# Side-chain preferences of a minibinder against uridylate kinase

This site on uridylate kinase poses a mixed chemical problem. Flexible, positively charged side chains lie beside exposed nonpolar groups and loop backbone, so a binder must cover the nonpolar surface without stripping the polar groups of hydrogen-bonding partners.

Target sequence: MKIDVVIKVGGSLGTWKGIGKLLDSIERWKGSTNVLVVPGGGVFADLVRAEYRRSRLSERAAHRMAVLAMDQYGLQLCDLASRAEPASSLNQVMQVIRGGRLPVYLPSRSLARRDPFKPSWEVTSDSIAAYIAGLVKADALLLLKSVDGIFARDPKIDPSAPLLPSVARSHLSRYSGVDREFGRWLNGIDCCWIINGTRQARVKEWLESGKTVGTCVVMRGVRQNKQD

Starting sequence of the 89-residue helical minibinder: GLEKELKKLKKEYIQIAKDYVKKLKELAKKGKKATDDDWEDALIDYHIAAMYKNPEINDVQAKLGINDNRLFNKYFKYTFKMYEKYRKQ

In silico complex, binder last:
Amino acid sequence: MKIDVVIKVGGSLGTWKGIGKLLDSIERWKGSTNVLVVPGGGVFADLVRAEYRRSRLSERAAHRMAVLAMDQYGLQLCDLASRAEPASSLNQVMQVIRGGRLPVYLPSRSLARRDPFKPSWEVTSDSIAAYIAGLVKADALLLLKSVDGIFARDPKIDPSAPLLPSVARSHLSRYSGVDREFGRWLNGIDCCWIINGTRQARVKEWLESGKTVGTCVVMRGVRQNKQD
Amino acid sequence: GLEKELKKLKKEYIQIAKDYVKKLKELAKKGKKATDDDWEDALIDYHIAAMYKNPEINDVQAKLGINDNRLFNKYFKYTFKMYEKYRKQ
């Protein structure tokens, strides 16, 4: 049994009252596609970040607590949704799928045994989701955010900045919207999109057609024309 | 030269996959003594080793003007099938 799509649910969606209904809708819309949800850190990671900035946590402790925060947010998502079930191992993920439910991955157990990330004060849930997508050999990674995608400039500073319909993987660190290390973890993933999860029609459209309003990450510079 | 380096790197990539399959066989022989964590850790160790080797191969291929993913595709399919085969035992 293969995981086809990893969907990362951004932490900011945890305060949006539609998140439980969205997750249940994803279970219906996915059809025969095998989906694994990876949670962000939610409000739980916000607290870890605040304590780190106040110098009350070492980098190592902050990283470990941020991973635990992803578990806490994942459990919250499973409580808010009727079709979601937590899974702490890849075997449990497969059992949830066989049971006809939406698996939500709780990463702390796996990362406690094998952690490929350098200890860091910065929460890197986007990078962890990309790592998980690579580990399960998913065809696609979808990041659900509370904004429409990646913008040419930070929309908090310049509200007129245009949405970028595509960004080269190698250029991701130039933009706000994903963490600095995210592009490094996309090895082996053919398709990555960033879309607004509060726009439920876009999530449905993406699951059905593989594209929608949002940002597509261009994975490779394979030559398309012999006229270069 | 670069061609000899590429051949060496491909050989190392193949060995990483072979070591992984050997580990899967060992876990299968343990039956119920092999835990879910043992199986997952074997997959993780393989994935991390392959993840670091792939860019080394791609870098040398780019310097040679080569864009060939056949080795990666072959061993991705092979190792995926071997995991399913041995996990069922």
């Amino acid at each position: 049994m293969k995981i086809d799509v990893v969907i990362k649910v951004g932490g900011s969606l945890g305060t949006w009252k539609g998140i439980g209904k969205l997750l249940d809708s994803i279970e219906r819309w996915k059809g025969s596609t095998n989906v694994l949800v990876v949670p962000g850190g939610g409000v739980f990671a916000d607290l870890v970040r605040a304590e780190y900035r106040r110098s009350r946590l070492s980098e190592r402790a902050a990283h470990r607590m941020a991973v635990l925060a992803m578990d806490q947010y994942g459990l919250q998502l499973c409580d808010l949704a009727s079709r979601a079930e937590p899974a702490s191992s890849l075997n449990q993920v497969m059992q949830v799928i066989r049971g006809g439910r939406l698996p939500v991955y709780l990463p702390s157990r796996s990362l406690a045994r094998r952690d490929p990330f350098k200890p860091s004060w910065e929460v890197t849930s986007d990078s962890i989701a990309a790592y998980i997508a690579g580990l399960v050999k998913a065809d696609a990674l979808l990041l659900l955010k509370s904004v429409d995608g990646i913008f040419a400039r930070d929309p908090k500073i310049d509200p007129s900045a245009p949405l970028l319909p595509s960004v080269a993987r190698s250029h991701l660190s130039r933009y706000s919207g994903v963490d600095r290390e995210f592009g490094r973890w996309l090895n082996g993933i053919d398709c990555c999109w960033i879309i607004n999860g509060t726009r439920q029609a876009r999530v449905k459209e993406w699951l059905e057609s593989g594209k929608t309003v949002g940002t597509c990450v261009v994975m490779r510079g394979v030559r398309q024309n012999k006229q270069d | 030269g670069l061609e000899k380096e590429l051949k060496k790197l491909k050989k190392e990539y193949i060995q990483i996959a072979k070591d992984y399959v050997k580990k899967l066989k060992e876990l299968a022989k343990k039956g119920k003594k092999a835990t879910d964590d043992d199986w997952e850790d074997a997959l993780i160790d393989y994935h991390i080793a392959a993840m670091y080797k792939n860019p080394e191969i791609n870098d040398v291929q780019a310097k040679l003007g080569i864009n060939d993913n056949r080795l990666f595709n072959k061993y991705f399919k092979y190792t995926f099938k071997m995991y399913e085969k041995y996990r069922k035992q």

All structures and binding outcomes here are computed, and none has been tested by experiment. Each round mutates the parent sequence, meaning the best design so far, and is compared with it.

## Helix 2 along the arginine patch and adjoining nonpolar surface

In round 1, the I48F variant is predicted to bind the target worse. Binder Ile48, in helix 2, rests against target Pro116, whereas the variant has no reliably modelled binding mode. A rigid aromatic ring may be too bulky for this space. Ile48 stays.

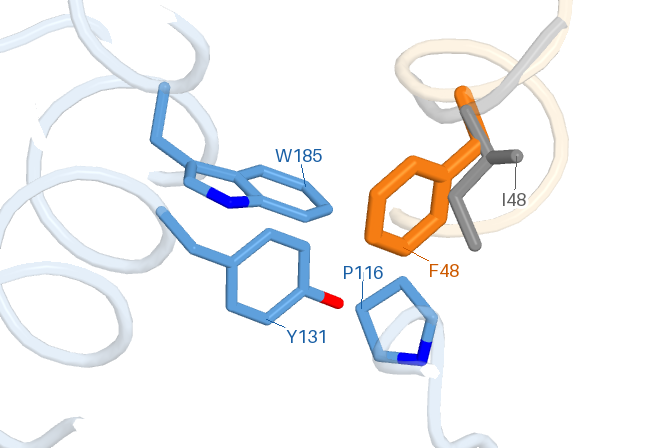
I48F, overlaid on the parent's pose, is shown with the old side chain in gray, the new one in orange, and target Pro116, Tyr131 and Trp185 in blue. Each close-up shows one of several predicted models, with close polar atoms joined by dashes; the description keeps to bonds found in a majority of the models.

Following D37E/I44L in round 2, the binder is expected to bind far less tightly. In the parent sequence, Asp37 forms salt bridges with target Arg109 and Arg113, and Ile44 lies against target Arg114 and Leu135. The variant cannot be placed with confidence. Both mutations preserve chemical class, which suggests that length or branching matters, but their effects cannot be separated. Neither is kept.

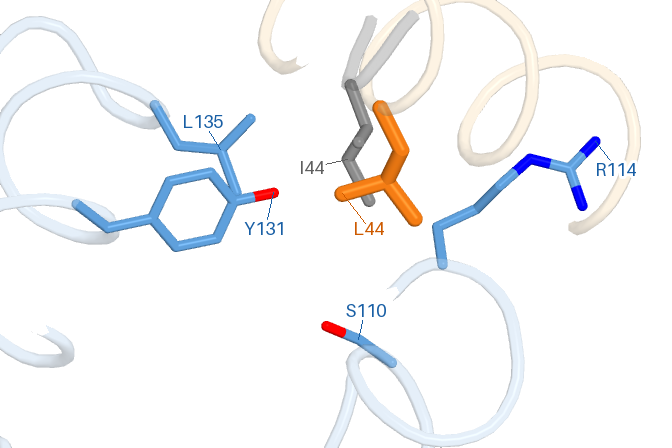
I44L is shown with target Ser110, Arg114, Tyr131 and Leu135.

Predicted binding after D41S/H47D, in round 3, deteriorates sharply. Binder Asp41 pairs with target Arg113 and Arg114, while binder His47 covers target Tyr131, Gly134 and Leu135. No dependable complex emerges for the variant. Removing a charge from beside the arginines could be responsible, as could adding one against a largely nonpolar surface. Both mutations are dropped.

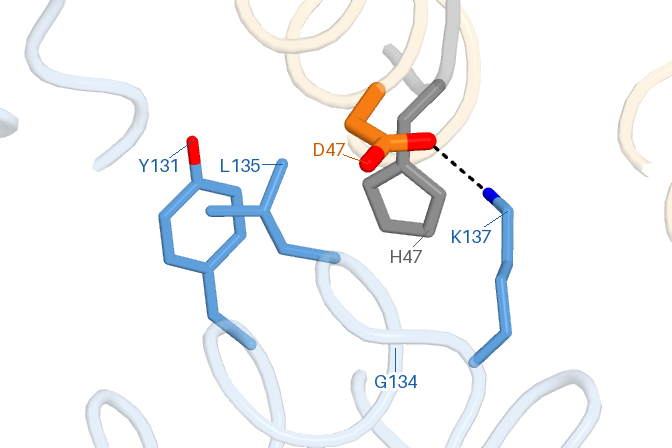
H47D is shown with target Tyr131, Gly134, Leu135 and Lys137.

In round 4, the D45E variant is predicted to bind worse. Binder Asp45 makes a salt bridge with target Arg114, and with glutamate the binder's placement becomes uncertain. Since the charge is unchanged, the extra methylene plausibly puts the carboxylate in a less suitable position. Asp45 is retained.

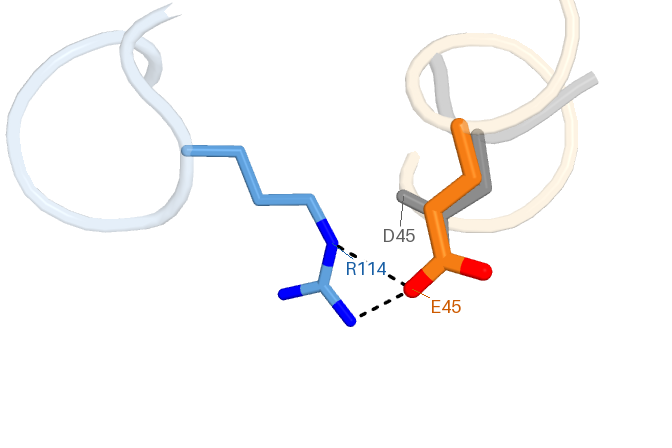
D45E is shown with target Arg114.

## The flanks and center of the helical face

Following N54A/F76K in round 5, the binder is expected to bind far more tightly. Binder position 54, in helix 2, has no persistent target contact as either residue, and position 76, in helix 3, lies against target Lys137 both before and after. These contacts do not explain the gain, and neither mutation can be credited alone. Both enter the parent sequence.

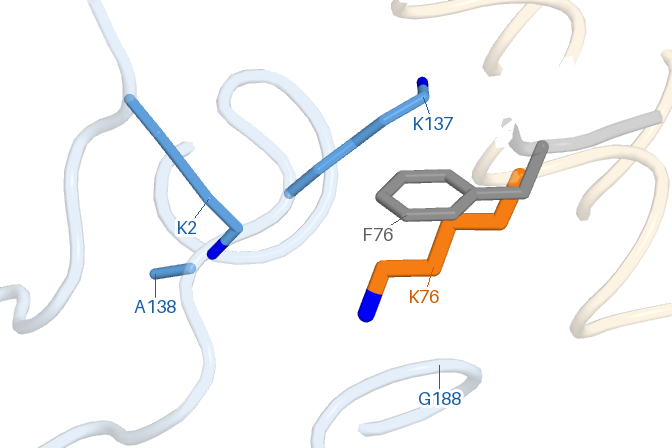
F76K is shown with target Lys2, Lys137, Ala138 and Gly188.

Predicted binding after D36N, in round 6, improves greatly. This helix 2 residue stays against target Asn91 but loses its hydrogen bond to it. Binder His47 gains a hydrogen bond to the backbone of target Tyr131, and binder Met51 settles onto target Pro116 and Phe117. Meanwhile, binder Glu40 gives up its polar contacts with target Ser110 and Arg113, and binder Glu84 its hydrogen bond to target Met1. Removing the charge may let the helix seat more favorably overall. D36N is carried forward.

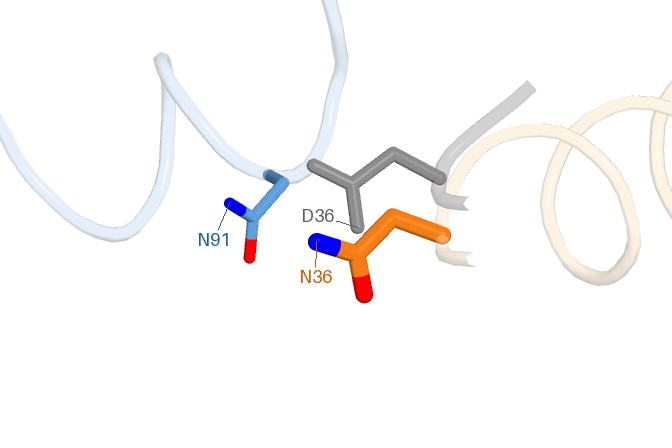
D36N is shown with target Asn91.

In round 7, the I44V variant is predicted to bind worse. Valine still touches target Arg114 and Leu135, and binder Ile48 now reaches target Tyr131, but binder Met51 loses contact with target Pro116, Phe117 and Tyr131. Trimming one carbon appears to disturb packing further along helix 2, so Ile44 remains.

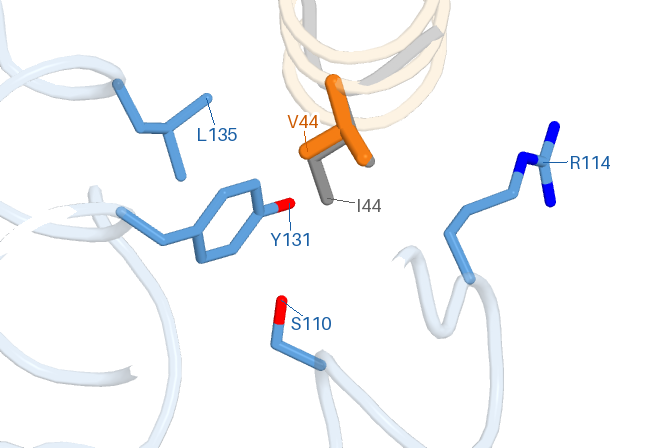
I44V is shown with target Ser110, Arg114, Tyr131 and Leu135.

## Helix 3 and the loop before it

Following F72D in round 8, the binder is expected to bind far less tightly. Either residue at this helix 3 position only grazes target Asn187. The losses lie elsewhere: binder Met51, Tyr52 and Pro55 separate from target Phe117, Trp185 and Arg184, respectively. The phenyl ring may support the binder's own structure in a way that a small, charged side chain cannot. Phe72 is kept.

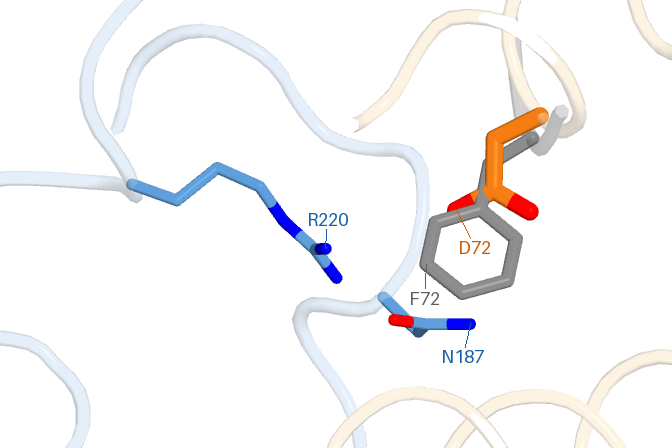
F72D is shown with target Asn187 and Arg220.

Predicted binding after N67S, in round 9, remains comparable. Asn67, in the binder's loop, hydrogen-bonds to the backbone of target Arg220 and Gly221. With serine, a main-chain hydrogen bond to target Val222 forms instead, and binder Phe72 closes onto target Asn187. The new contacts seem to offset those lost, and the parent sequence is unchanged.

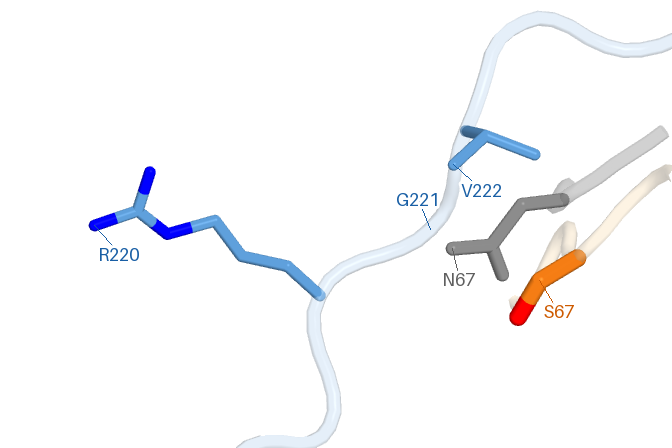
N67S is shown with target Arg220, Gly221 and Val222.

## Side chains facing the target's backbone

In round 10, the E40H variant is predicted to bind far worse. Binder Glu40, in helix 2, nestles against target Ser89 and Leu90 and hydrogen-bonds to the latter's backbone. The variant yields no trustworthy pose. A carboxylate is a good acceptor for an exposed backbone amide, and an imidazole ring probably cannot reproduce its charge and geometry. Glu40 stays.

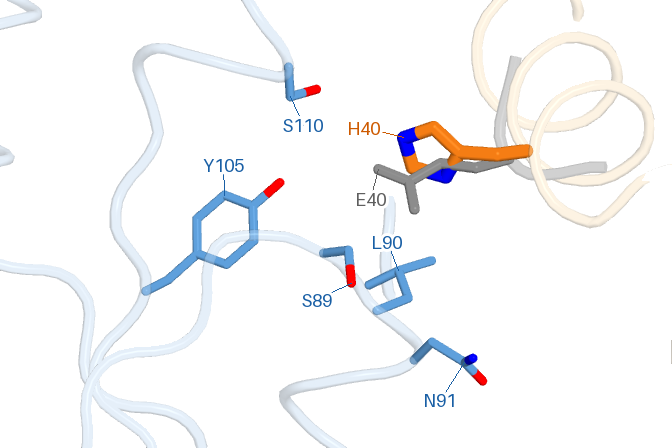
E40H is shown with target Ser89, Leu90, Asn91, Tyr105 and Ser110.

Following Y52D/E84R in round 11, the binder is expected to bind less tightly. Binder Tyr52, in helix 2, hydrogen-bonds to the backbone of target Pro116 and leans on target Trp185; aspartate exchanges these contacts for a salt bridge with target Arg184. In helix 3, binder Glu84 only brushes target Met1, and arginine finds no lasting partner.

Elsewhere, binder Met51 shifts from target Pro116 and Phe117 to Asn187. Binder Glu40 regains its salt bridge with target Arg113, while binder Asp41 loses its own with target Arg114. Loss of the aromatic ring is a plausible cause, although this pair does not isolate it. Neither mutation is adopted.

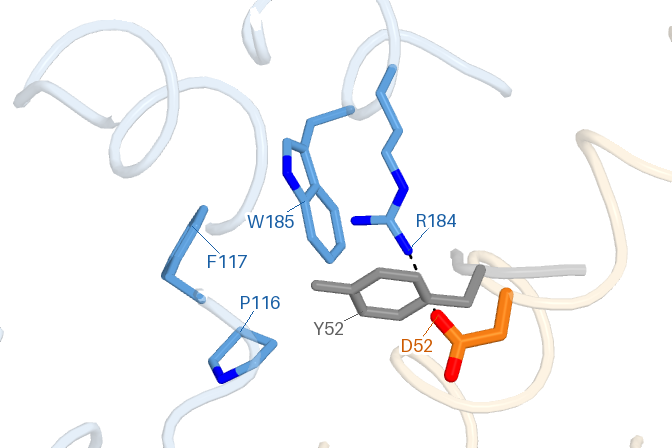
Y52D is shown with target Pro116, Phe117, Arg184 and Trp185.

Predicted binding after N69S, in round 12, is about the same. Binder Asn69, in helix 3, hydrogen-bonds to the backbone of target Arg220, and serine also bonds to that residue. The two short polar side chains appear to do similar work, and the parent sequence keeps Asn69.

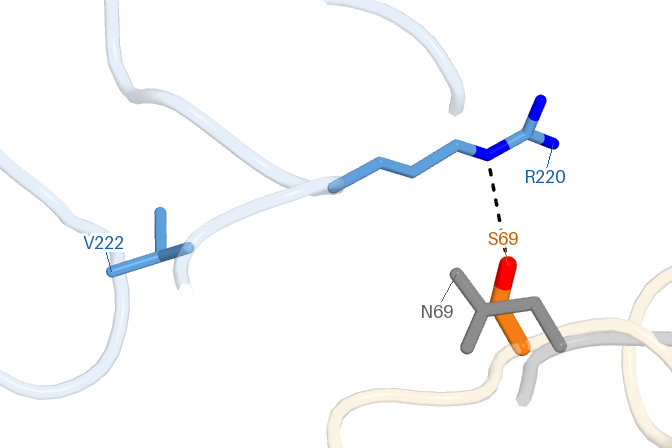
N69S is shown with target Arg220 and Val222.

In round 13, the Y52W variant is predicted to bind about as well. Tryptophan preserves both the hydrogen bond to the backbone of target Pro116 and the contact with target Trp185, while binder Asn67 adds contact with target Gly221. Like tyrosine, tryptophan combines an aromatic surface with a hydrogen-bond donor, which may explain the tolerance. Tyr52 is retained.

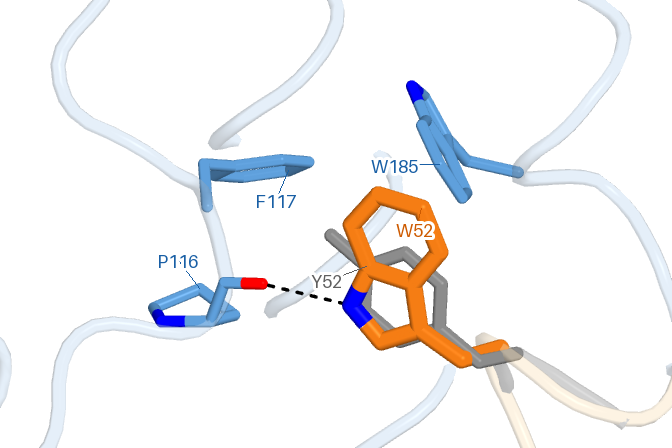
Y52W is shown with target Pro116, Phe117 and Trp185.

Following H47N in round 14, the binder is expected to bind about as tightly as the parent sequence. Binder His47 hydrogen-bonds to the backbone of target Tyr131 and Leu135 and lies against both, as well as Gly134. Asparagine keeps only the packing against target Leu135. The imidazole thus seems dispensable, suggesting that the loss in round 3 arises from the introduced charge, from D41S, or from both. His47 stays.

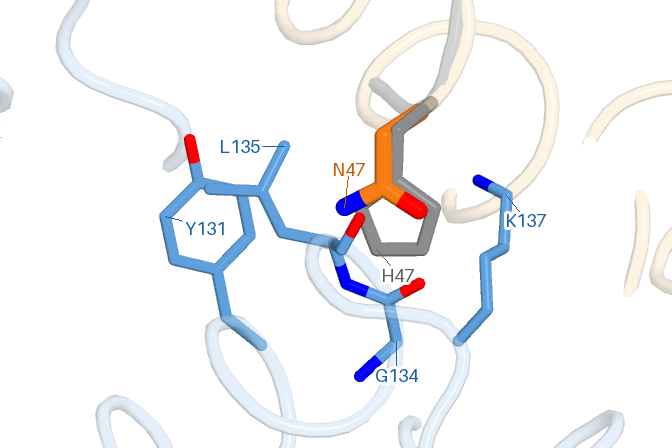
H47N is shown with target Tyr131, Gly134, Leu135 and Lys137.

Predicted binding after N69Q, in round 15, improves. Binder residue 69 trades its hydrogen bond to the backbone of target Arg220 for bonds to target Asn187 and the backbone of Gly188. Nearby, binder Asn67 bonds to target Arg169, binder Phe72 meets target Asn187, and binder Lys76 forms a salt bridge with target Asp190. Glutamine apparently reaches a loop that the shorter asparagine and serine do not. N69Q joins the parent sequence.

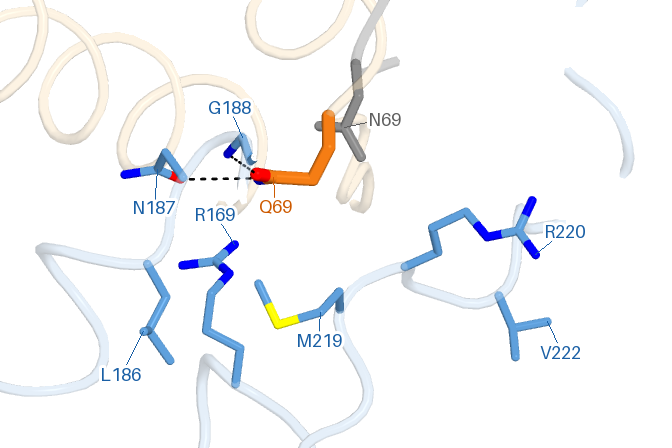
N69Q is shown with target Arg169, Leu186, Asn187, Gly188, Met219, Arg220 and Val222.

In round 16, the Y52L variant is predicted to bind far worse. Leucine lacks tyrosine's hydrogen bond to the backbone of target Pro116, and close packing against target Pro116 and Trp185 becomes marginal. Binder Met51 leaves target Phe117 and Tyr131 for Asn187, binder Ile48 picks up target Tyr131, and binder Asn67 loses its bond to target Arg169. Taken with Y52W, this suggests that hydrophobicity alone cannot replace a large ring bearing a donor. The mutation is discarded.

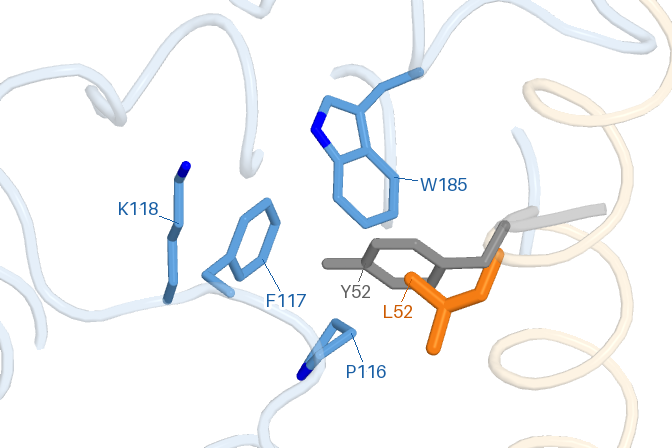
Y52L is shown with target Pro116, Phe117, Lys118 and Trp185.

## The interface as a whole

The best design is that of round 15. It carries D36N/N54A/N69Q/F76K and is predicted to bind far better than the starting design, with a confidently modelled interface.

Final sequence: GLEKELKKLKKEYIQIAKDYVKKLKELAKKGKKATNDDWEDALIDYHIAAMYKAPEINDVQAKLGINDQRLFNKYKKYTFKMYEKYRKQ

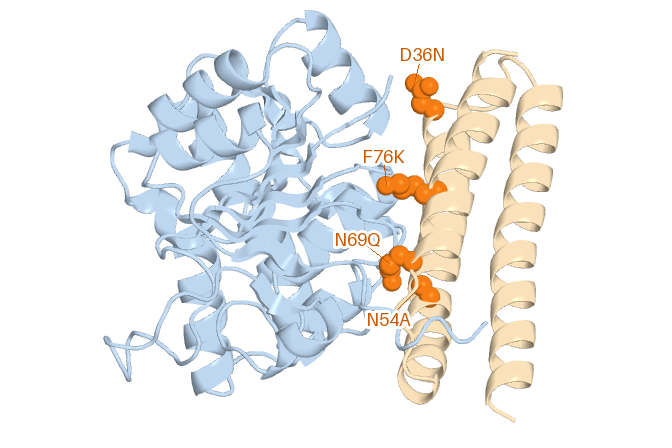
The final complex is shown with the target in pale blue, the binder in pale orange, and the side chains that differ from the start as orange spheres.

The predictions favor a binder whose helix 2 presents an acidic stretch followed by a nonpolar one. Aspartates at binder positions 37, 41 and 45 meet target Arg109, Arg113 and Arg114, binder Glu40 engages the backbone of target Leu90, and neutral asparagine is preferred to aspartate at position 36. Binder Ile44, Ile48 and Met51 cover the surface around target Leu135, Pro116 and Phe117. Binder position 52 is best served by an aromatic donor, tyrosine or tryptophan, whereas position 47 accepts histidine or asparagine.

On helix 3, the predictions favor glutamine at 69 and phenylalanine at 72. Binder Lys76 ultimately pairs with target Asp139 and Asp190, although its benefit is seen only together with Ala54. The single mutations to avoid are those that lengthen the acid at 45, put histidine at 40, shrink the isoleucine at 44, enlarge the one at 48, or remove the aromatic ring at 52 or 72.